# Designing a minibinder against an HTH DNA binding protein

Target, an HTH DNA binding protein: MATDVNPAGYIETVPVRPHTDQQSRDAAAEEMRAEMARRKVGMNELARRIGKDPKWVQNRANGRTSITVEDIPLLAAGLGMSPQDLGHALVNQLPVIEL

Starting minibinder: QERRVLRLSLEEFDALIALVAEGVPPGMRAVLEGRRRKGSPTIRLEVRVADGRPPSDEAVRRARDEIERYAAR

Predicted complex (target, then binder):
């Protein structure tokens, strides 16, 4: 029985869950701050390194704005990490769910 | 009040990161607003187009094809 191949299984339409969404933003933001702290890179310095406003960095580091996959290579460059290392650190903090 | 989520293996996630780092846009953004199922090899990431709207099925299919093509390198 074929259970692995489902084009719809690669993308889903799910209800918005505001509490869970904020948990995800907070978890990713906390890990971003932890990586910054390990490397002693403050928000103003990170912003300067990557050519962004300090507010852009603050919003992601405090969970006000979602971190996107597009942001990962830029943040990683400013932190001196490989994009994959940062990506794994961030997604490993996402909430574990039961369906 | 619905959203579109992309299910990716960690290998596919790595490919997506590499694709974006090389400057080849997938035609949509994947945000780290998702969850992992305990014991599952996949992650779920919300996807949006640049203006924040949900992507069309066609856009998702194209991005998926690019991710798979890149991962096969």
């Amino acid at each position: 029985m074929a259970t692995d191949v489902n084009p719809a299984g690669y993308i889903e339409t799910v209800p918005v869950r505001p509490h869970t969404d904020q948990q995800s933003r907070d978890a990713a933001a906390e890990e971003m701050r932890a990586e910054m702290a390990r490397r002693k890179v403050g928000m103003n310095e990170l912003a300067r390194r990557i050519g962004k406003d300090p507010k852009w960095v603050q919003n992601r580091a405090n969970g006000r704005t979602s971190i996107t996959v597009e942001d990962i290579p830029l943040l990683a460059a400013g932190l001196g990490m490989s994009p994959q290392d940062l990506g794994h650190a961030l997604v490993n903090q996402l909430p574990v769910i039961e369906l | 009040q619905e959203r579109r989520v992309l299910r990716l293996s960690l290998e596919e996630f790595d490919a997506l990161i590499a694709l974006v780092a090389e400057g080849v846009p997938p035609g949509m953004r994947a945000v780290l607003e998702g969850r992992r199922r305990k014991g599952s090899p996949t992650i779920r990431l919300e996807v949006r187009v640049a203006d924040g709207r949900p992507p069309s099925d066609e856009a998702v299919r194209r991005a998926r094809d690019e991710i798979e093509r890149y991962a096969a390198r």

All structures and all changes in binding described here were computed, and none was checked by experiment.

## The third strand, first helix and surroundings of target Asp21

The first design changed the starting binder by p.Arg44Val, an edit predicted to boost binding. Arg44, on the binder's third strand, had formed a salt bridge with target Glu12, whereas valine rested against target Ile97. Binder Leu32 also gained contact with target Ile72 and Leu94. A compact, strand-favoring side chain beside a nonpolar partner apparently outweighed the ion pair. This design became the reference, the running best on which further edits were made.

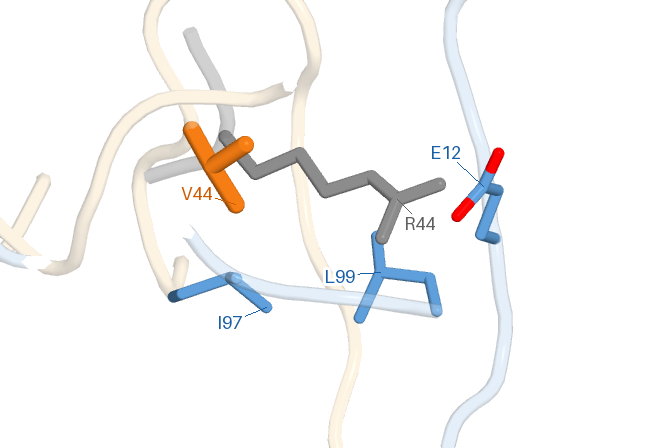
The p.Arg44Val edit near target Glu12, Ile97 and Leu99, with the old side chain gray, the new one orange and target residues blue. Throughout, dashed lines are the polar contacts of just the one model drawn; the text counts only contacts that most of the models share.

In the binder's first helix, p.Leu16Val was computed to be strongly unfavorable. Both side chains touched target Val69, but binder Ala30 lost its backbone hydrogen bond to target Glu70, and binder Leu32 lost target Leu94. Valine is shorter than leucine and less suited to a helix, so it may have filled this site less well and unsettled its neighbors. Leucine was kept.

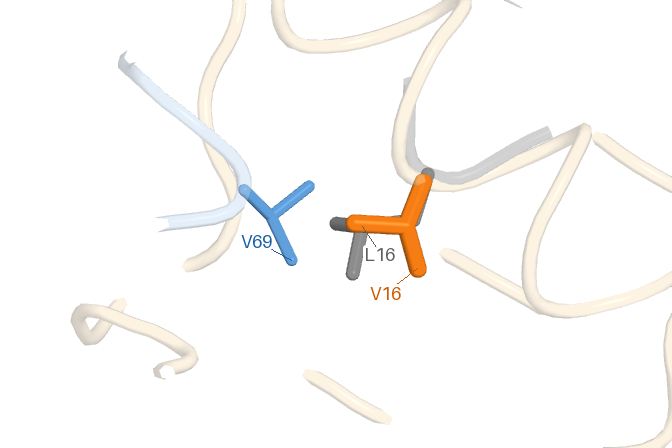
The p.Leu16Val edit beside target Val69.

A design combining p.Glu33Leu and p.Ala63Tyr was more likely to bind, by the model. Glu33, on the binder's second strand, had lain close to the like charge of target Asp21. Leucine removed that charge and kept the backbone hydrogen bond to target Ser24, though it lost contact with target Ile97. In the binder's second helix, Tyr63 formed a hydrogen bond to target Glu70 where alanine had made no steady contact. Either change could have helped. Both joined Val44 in the new reference.

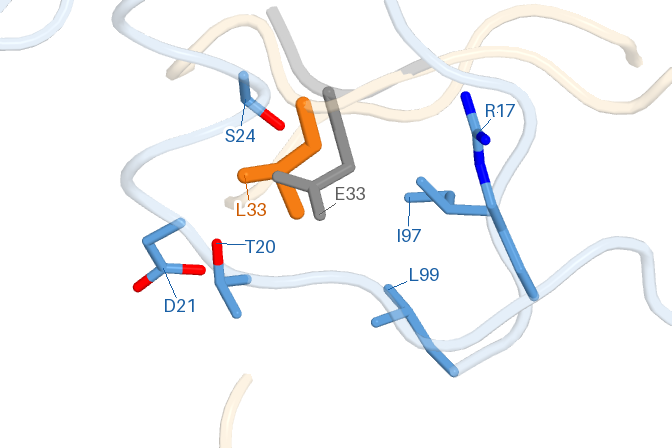
The p.Glu33Leu edit among target Arg17, Thr20, Asp21, Ser24, Ile97 and Leu99.

## Target Val69 and the helix bearing His88 and Val91

Together, p.Ala30Val and p.Pro41Arg were predicted to diminish binding. On the binder's second strand, Val30 preserved alanine's backbone hydrogen bonds to target Val69 and Glu70, while loop position 41 had no steady target contact in either form. However, binder Phe13 and Leu45 both lost contact with target Val69. Neither edit was retained.

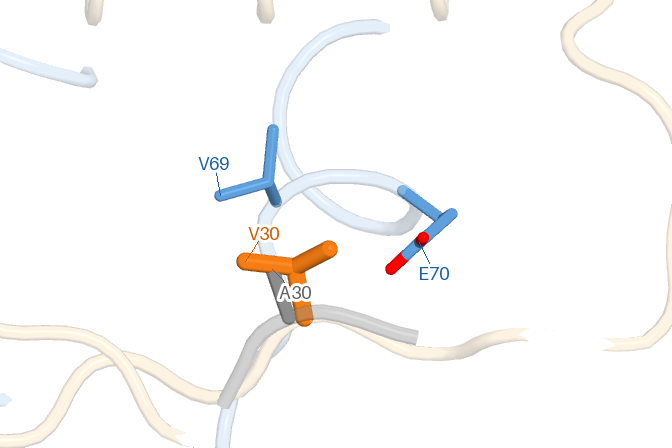
The p.Ala30Val edit at target Val69 and Glu70, with the old binder laid onto the new pose.

On its own, p.Ala30Val was also computed to be unfavorable, so the loop edit was not needed for a loss. Valine added side-chain contact with target Glu70, but binder Phe13 again lost target Val69, and binder Tyr63 lost its hydrogen bond. The branched side chain probably crowded a spot where several binder residues converged, and alanine stayed.

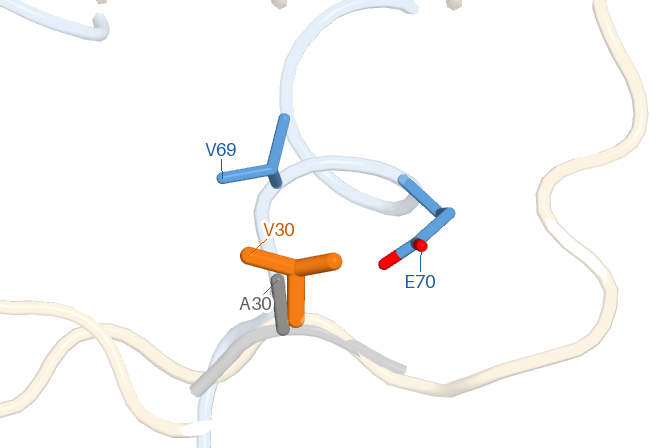
The single p.Ala30Val edit beside target Val69 and Glu70, with the old binder superposed on the new pose.

The pair p.Ile43Val and p.Val60Met left predicted binding essentially unchanged. On the binder's third strand, valine still reached target Val91 as isoleucine had, suggesting that this contact tolerated a slightly smaller nonpolar group. Position 60, in the second helix, had no steady partner on the target before or after. The reference stood.

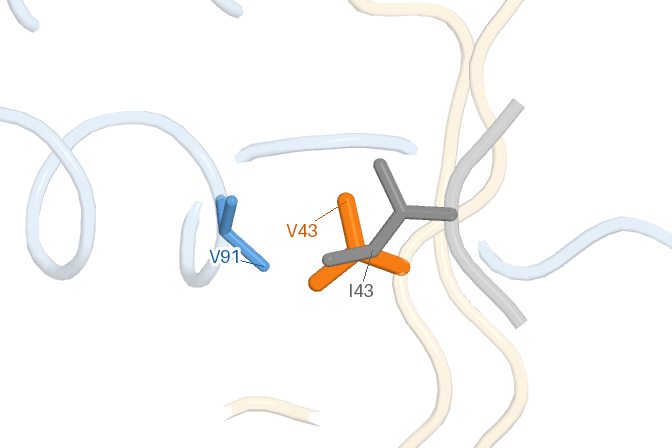
The p.Ile43Val edit next to target Val91.

The edit p.Asp14Tyr was computed to be neutral. In the binder's first helix, aspartate had lain against target Gln84 and His88 and formed a hydrogen bond to the histidine. Tyrosine kept both neighbors but lost the bond, which was either dispensable or offset by the ring's broader surface. The edit was not adopted.

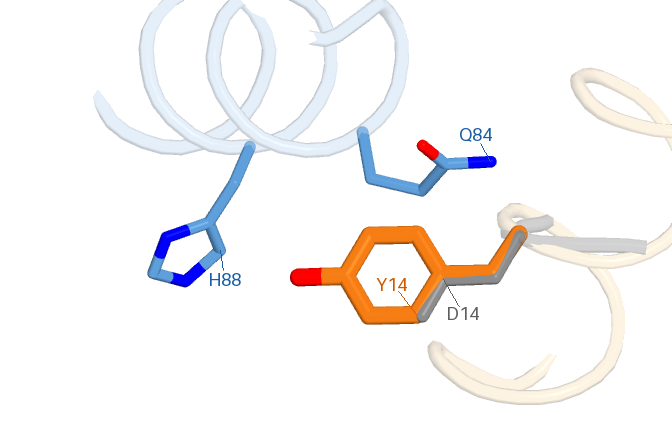
The p.Asp14Tyr edit facing target Gln84 and His88.

With p.Leu32Val and p.Lys38Tyr, the binder was less likely to bind, by the model. Leu32 had paired its backbone with target Ile67 and nestled against target Ile67, Leu90 and Leu94. Valine retained only the Leu94 contact. In a binder loop, Tyr38 merely grazed target Glu98, where lysine had lacked a steady partner. The shortened side chain at position 32 seemed the likelier cause, although it was not tested alone. Both edits were dropped.

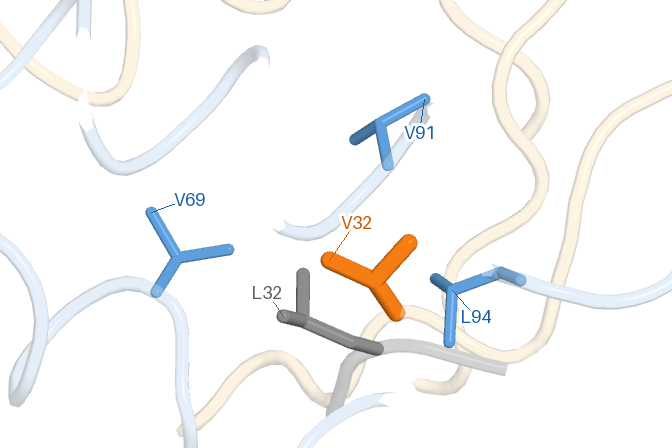
The p.Leu32Val edit near target Val69, Val91 and Leu94, with the old binder overlaid on the new pose.

## The binder's first and second strands and second helix

On the binder's first strand, p.Arg4Pro with p.Val5Ile made no appreciable difference to predicted binding. Proline brushed target Ile11, Glu12 and Thr13, where arginine had held no steady contact. Ile5 kept valine's contact with target Leu99, added target Glu12 and Val14, and paired its backbone with Glu12. Closer association with the target's N-terminal stretch thus brought no net gain, and the reference was unchanged.

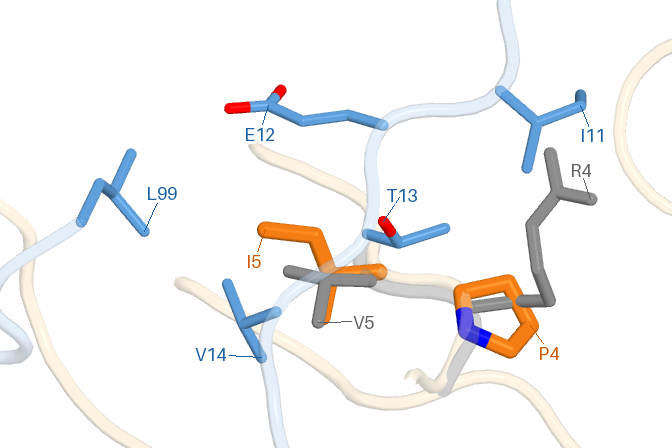
The p.Arg4Pro and p.Val5Ile edits near target Ile11, Glu12, Thr13, Val14 and Leu99, with the old binder laid onto the new pose.

The edit p.Met28Phe, on the second strand, was predicted to diminish binding. Both methionine and phenylalanine only skimmed target Glu70, so the direct contacts did not explain the result. Binder Tyr63 lost its hydrogen bond to Glu70, and binder Val5 and Arg37 lost target Leu99 and Val96, respectively. The rigid ring may have acted indirectly, through the binder's own packing. Methionine remained.

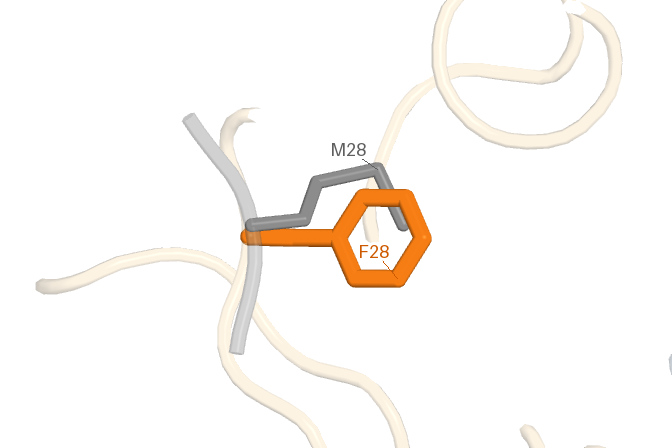
The p.Met28Phe edit, with the old binder superposed on the new pose and no target residue close enough to be drawn.

A design carrying p.Arg29Asn and p.Leu32Phe was computed to be unfavorable. Binder Asn29 lay more firmly against target Thr68 and Glu70 than arginine had. Phe32 kept leucine's nonpolar partners and also reached target Val69, Ile72 and Val91, but its backbone no longer paired with target Ile67. That bond had also vanished with valine at this position, suggesting that leucine's shape let the two backbones meet. The asparagine's share of the loss was unknown, and neither edit was kept.

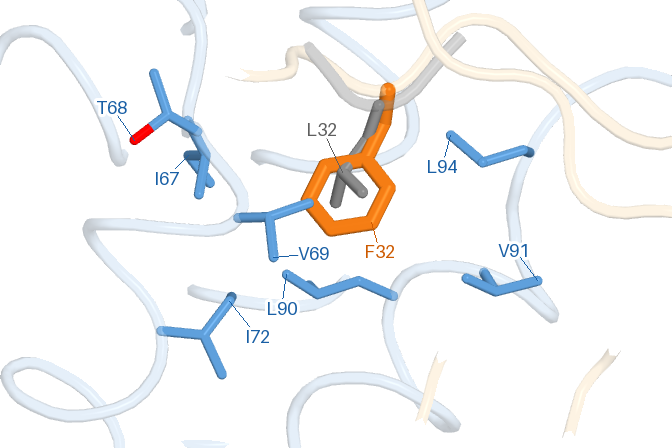
The p.Leu32Phe edit among target Ile67, Thr68, Val69, Ile72, Leu90, Val91 and Leu94, with the old binder overlaid on the new pose.

Alone, p.Val60Met left the design about as likely to bind, by the model. Methionine reached from the binder's second helix to target Tyr10, where valine had made no steady contact. Meanwhile, binder Val44 lost target Ile97 and binder Tyr63 lost target Glu70. The changes may have cancelled, and the reference kept valine.

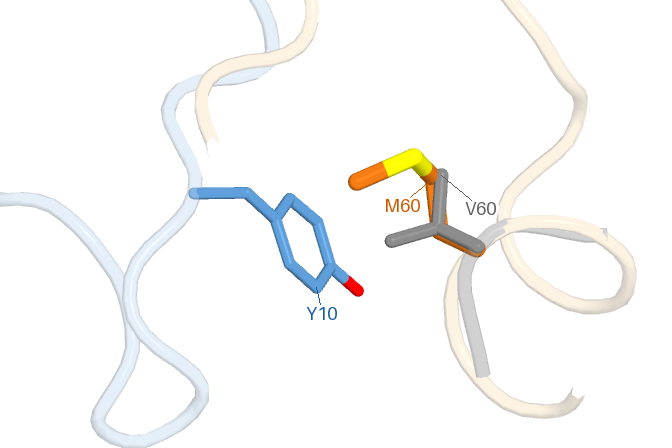
The p.Val60Met edit beside target Tyr10, with the old binder laid onto the new pose.

The single edit p.Val5Ile was likewise computed to be neutral and was set aside. Isoleucine touched target Leu99 just as valine had, without the additional contacts seen alongside binder Pro4. Either branched, nonpolar side chain appeared adequate here.

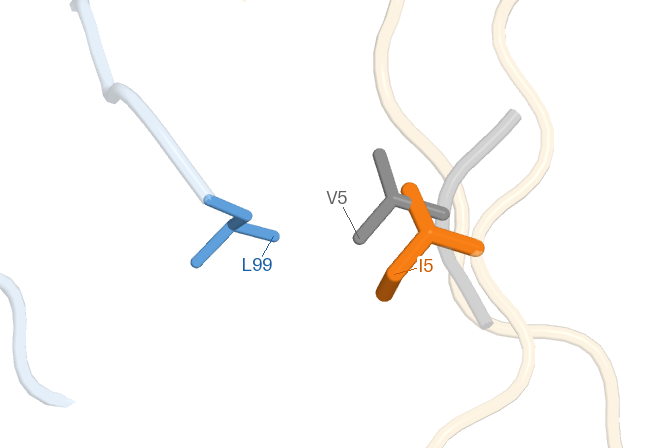
The p.Val5Ile edit next to target Leu99.

## Binder residues facing target Val69, Val91 and Pro95

On the binder's third strand, p.Leu45Tyr was predicted to diminish binding sharply. Leucine had rested against target Val69, whereas tyrosine found no steady partner. Binder Leu32 also lost its side-chain contact with target Ile67, and binder Val44 lost target Ile97. A larger ring with a polar tip probably could not fit this nonpolar cluster. The edit was discarded.

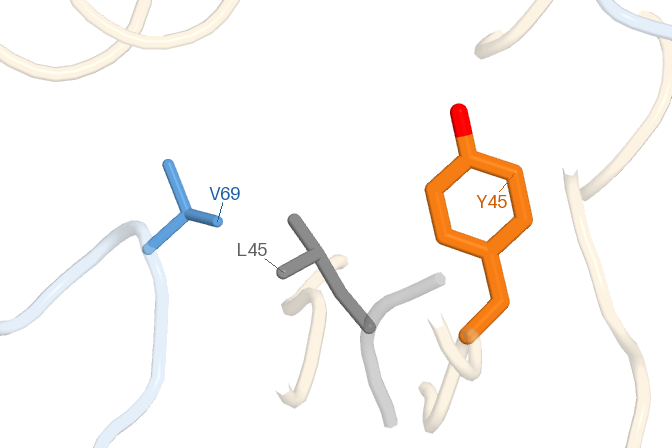
The p.Leu45Tyr edit near target Val69.

The combination of p.Met28Tyr and p.Arg35Met was far less likely to bind, by the model. Binder Tyr28, like methionine, hardly met target Glu70. Further along the second strand, Met35 preserved backbone pairing with target Pro95 and Ile97 and touched target Val91, but it could not supply arginine's hydrogen bond to the backbone of target Leu94. Losing that bond may have mattered, yet a ring at position 28 had already been unfavorable alone, so the loss could not be assigned to one edit. Neither was carried forward.

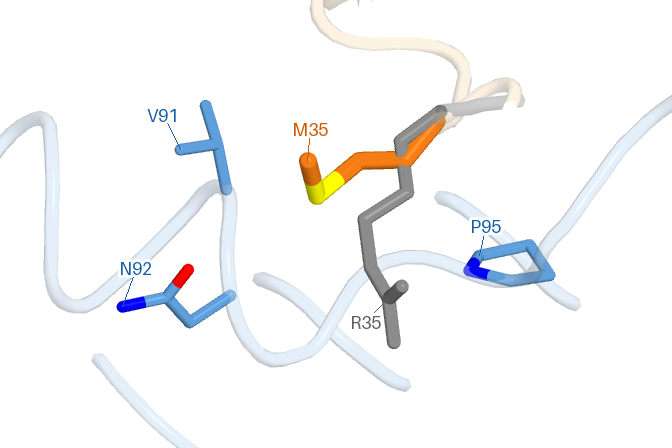
The p.Arg35Met edit near target Val91, Asn92 and Pro95, with the old binder superposed on the new pose.

The edit p.Leu45Arg was computed to be strongly unfavorable. Like tyrosine, arginine gave up leucine's contact with target Val69 and gained no steady replacement. Binder Leu32 lost both its backbone pairing and its side-chain contact with target Ile67, and binder Ile43 lost target Val91. Both replacements were larger and more polar than leucine, which suggested that this site needed a moderately sized hydrophobic residue. Leu45 stayed.

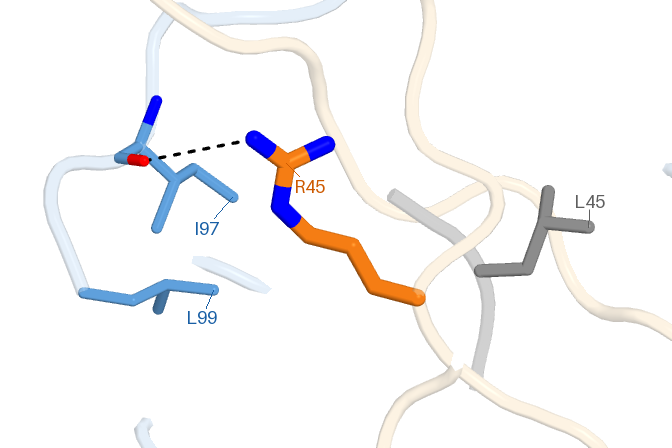
The p.Leu45Arg edit with target Ile97 and Leu99, and the old binder overlaid on the new pose.

In the binder's first helix, p.Phe13Ser was predicted to diminish binding. The phenyl ring had spanned target Val69, Gly87 and Val91, and serine held none of these contacts. Glycine leaves room on a helix surface for a broad side chain, and the small, polar serine presumably left that space empty. Phenylalanine was retained.

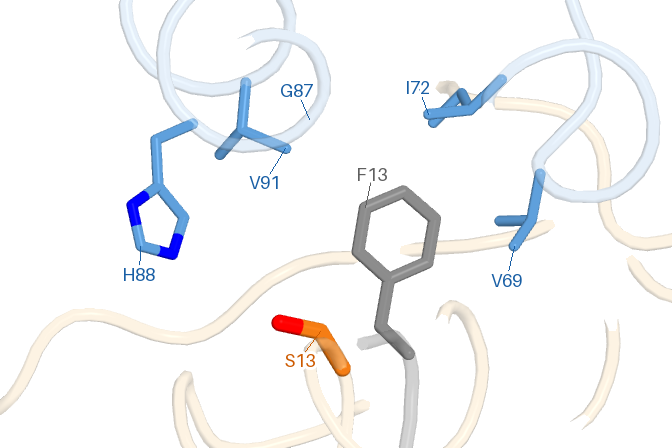
The p.Phe13Ser edit facing target Val69, Ile72, Gly87, His88 and Val91.

## Contacts near target Gln84, Ser24 and Glu70

A design with p.Asp14Ser and p.Leu33Met was about as likely to bind as the reference, by the model. Binder Ser14 kept a hydrogen bond to target His88 and added hydrogen bonding to target Gln84, but lost aspartate's packing against them. Binder Met33 preserved the backbone bond to target Ser24 and reached target Ile97. Both positions seemed tolerant, although opposing effects could not be excluded. The reference stood.

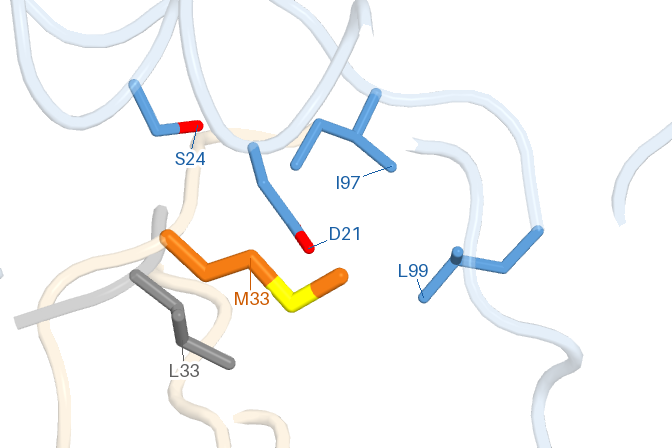
The p.Leu33Met edit among target Asp21, Ser24, Ile97 and Leu99.

On the binder's second strand, p.Arg29Lys was computed to be neutral and was not adopted. Arginine had only brushed target Thr68 and Glu70, while lysine settled against Glu70. The positive charge near that acidic residue was conserved, which may explain the lack of change.

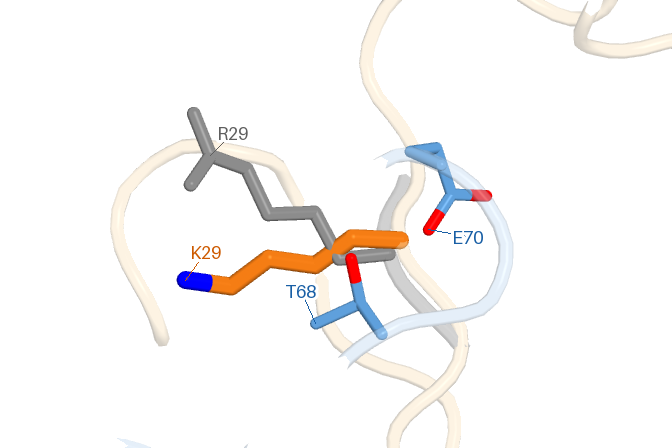
The p.Arg29Lys edit beside target Thr68 and Glu70.

## The complex and what the target wants

The best design overall carried p.Glu33Leu, p.Arg44Val and p.Ala63Tyr. By the model, it was far more likely to bind than the starting binder, and its interface was predicted with confidence.

Final minibinder: QERRVLRLSLEEFDALIALVAEGVPPGMRAVLLGRRRKGSPTIVLEVRVADGRPPSDEAVRRYRDEIERYAAR

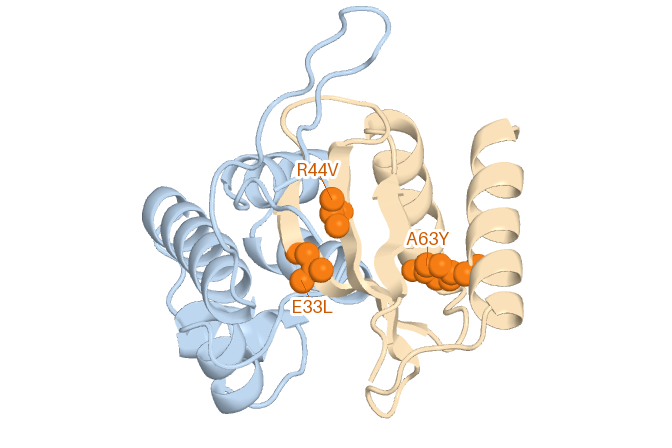
The whole final complex, with the target pale blue, the binder pale orange and the side chains that differ from the start as orange spheres.

The predictions favored a closely fitted nonpolar surface around target Val69, extending to Ile67, Leu90, Val91 and Leu94. On the binder, this meant a broad ring at position 13, leucines at 16 and 45, a small alanine at 30 and probably leucine at 32. Binder Ile17, Val20 and Ala21 extended the surface toward target Pro73 and Pro83 but were never varied. Backbone hydrogen bonds from binder positions 30, 32 and 35 aligned the second strand with target Val69, Ile67, Pro95 and Ile97.

Beyond that cluster, the predictions favored valine over arginine at binder position 44, beside target Ile97. They also favored, as a pair, an uncharged residue at 33 near target Asp21 and a tyrosine at 63 able to reach target Glu70. Binder positions 4, 5, 14, 29, 43 and 60 tolerated some substitutions without predicted gain.

The changes to avoid, according to the predictions, were smaller side chains at binder positions 13 and 16, extra bulk at 30, large polar residues at 45 and an aromatic ring at 28. Replacing binder Leu32 or Arg35 also looked risky, though each was changed only alongside another edit.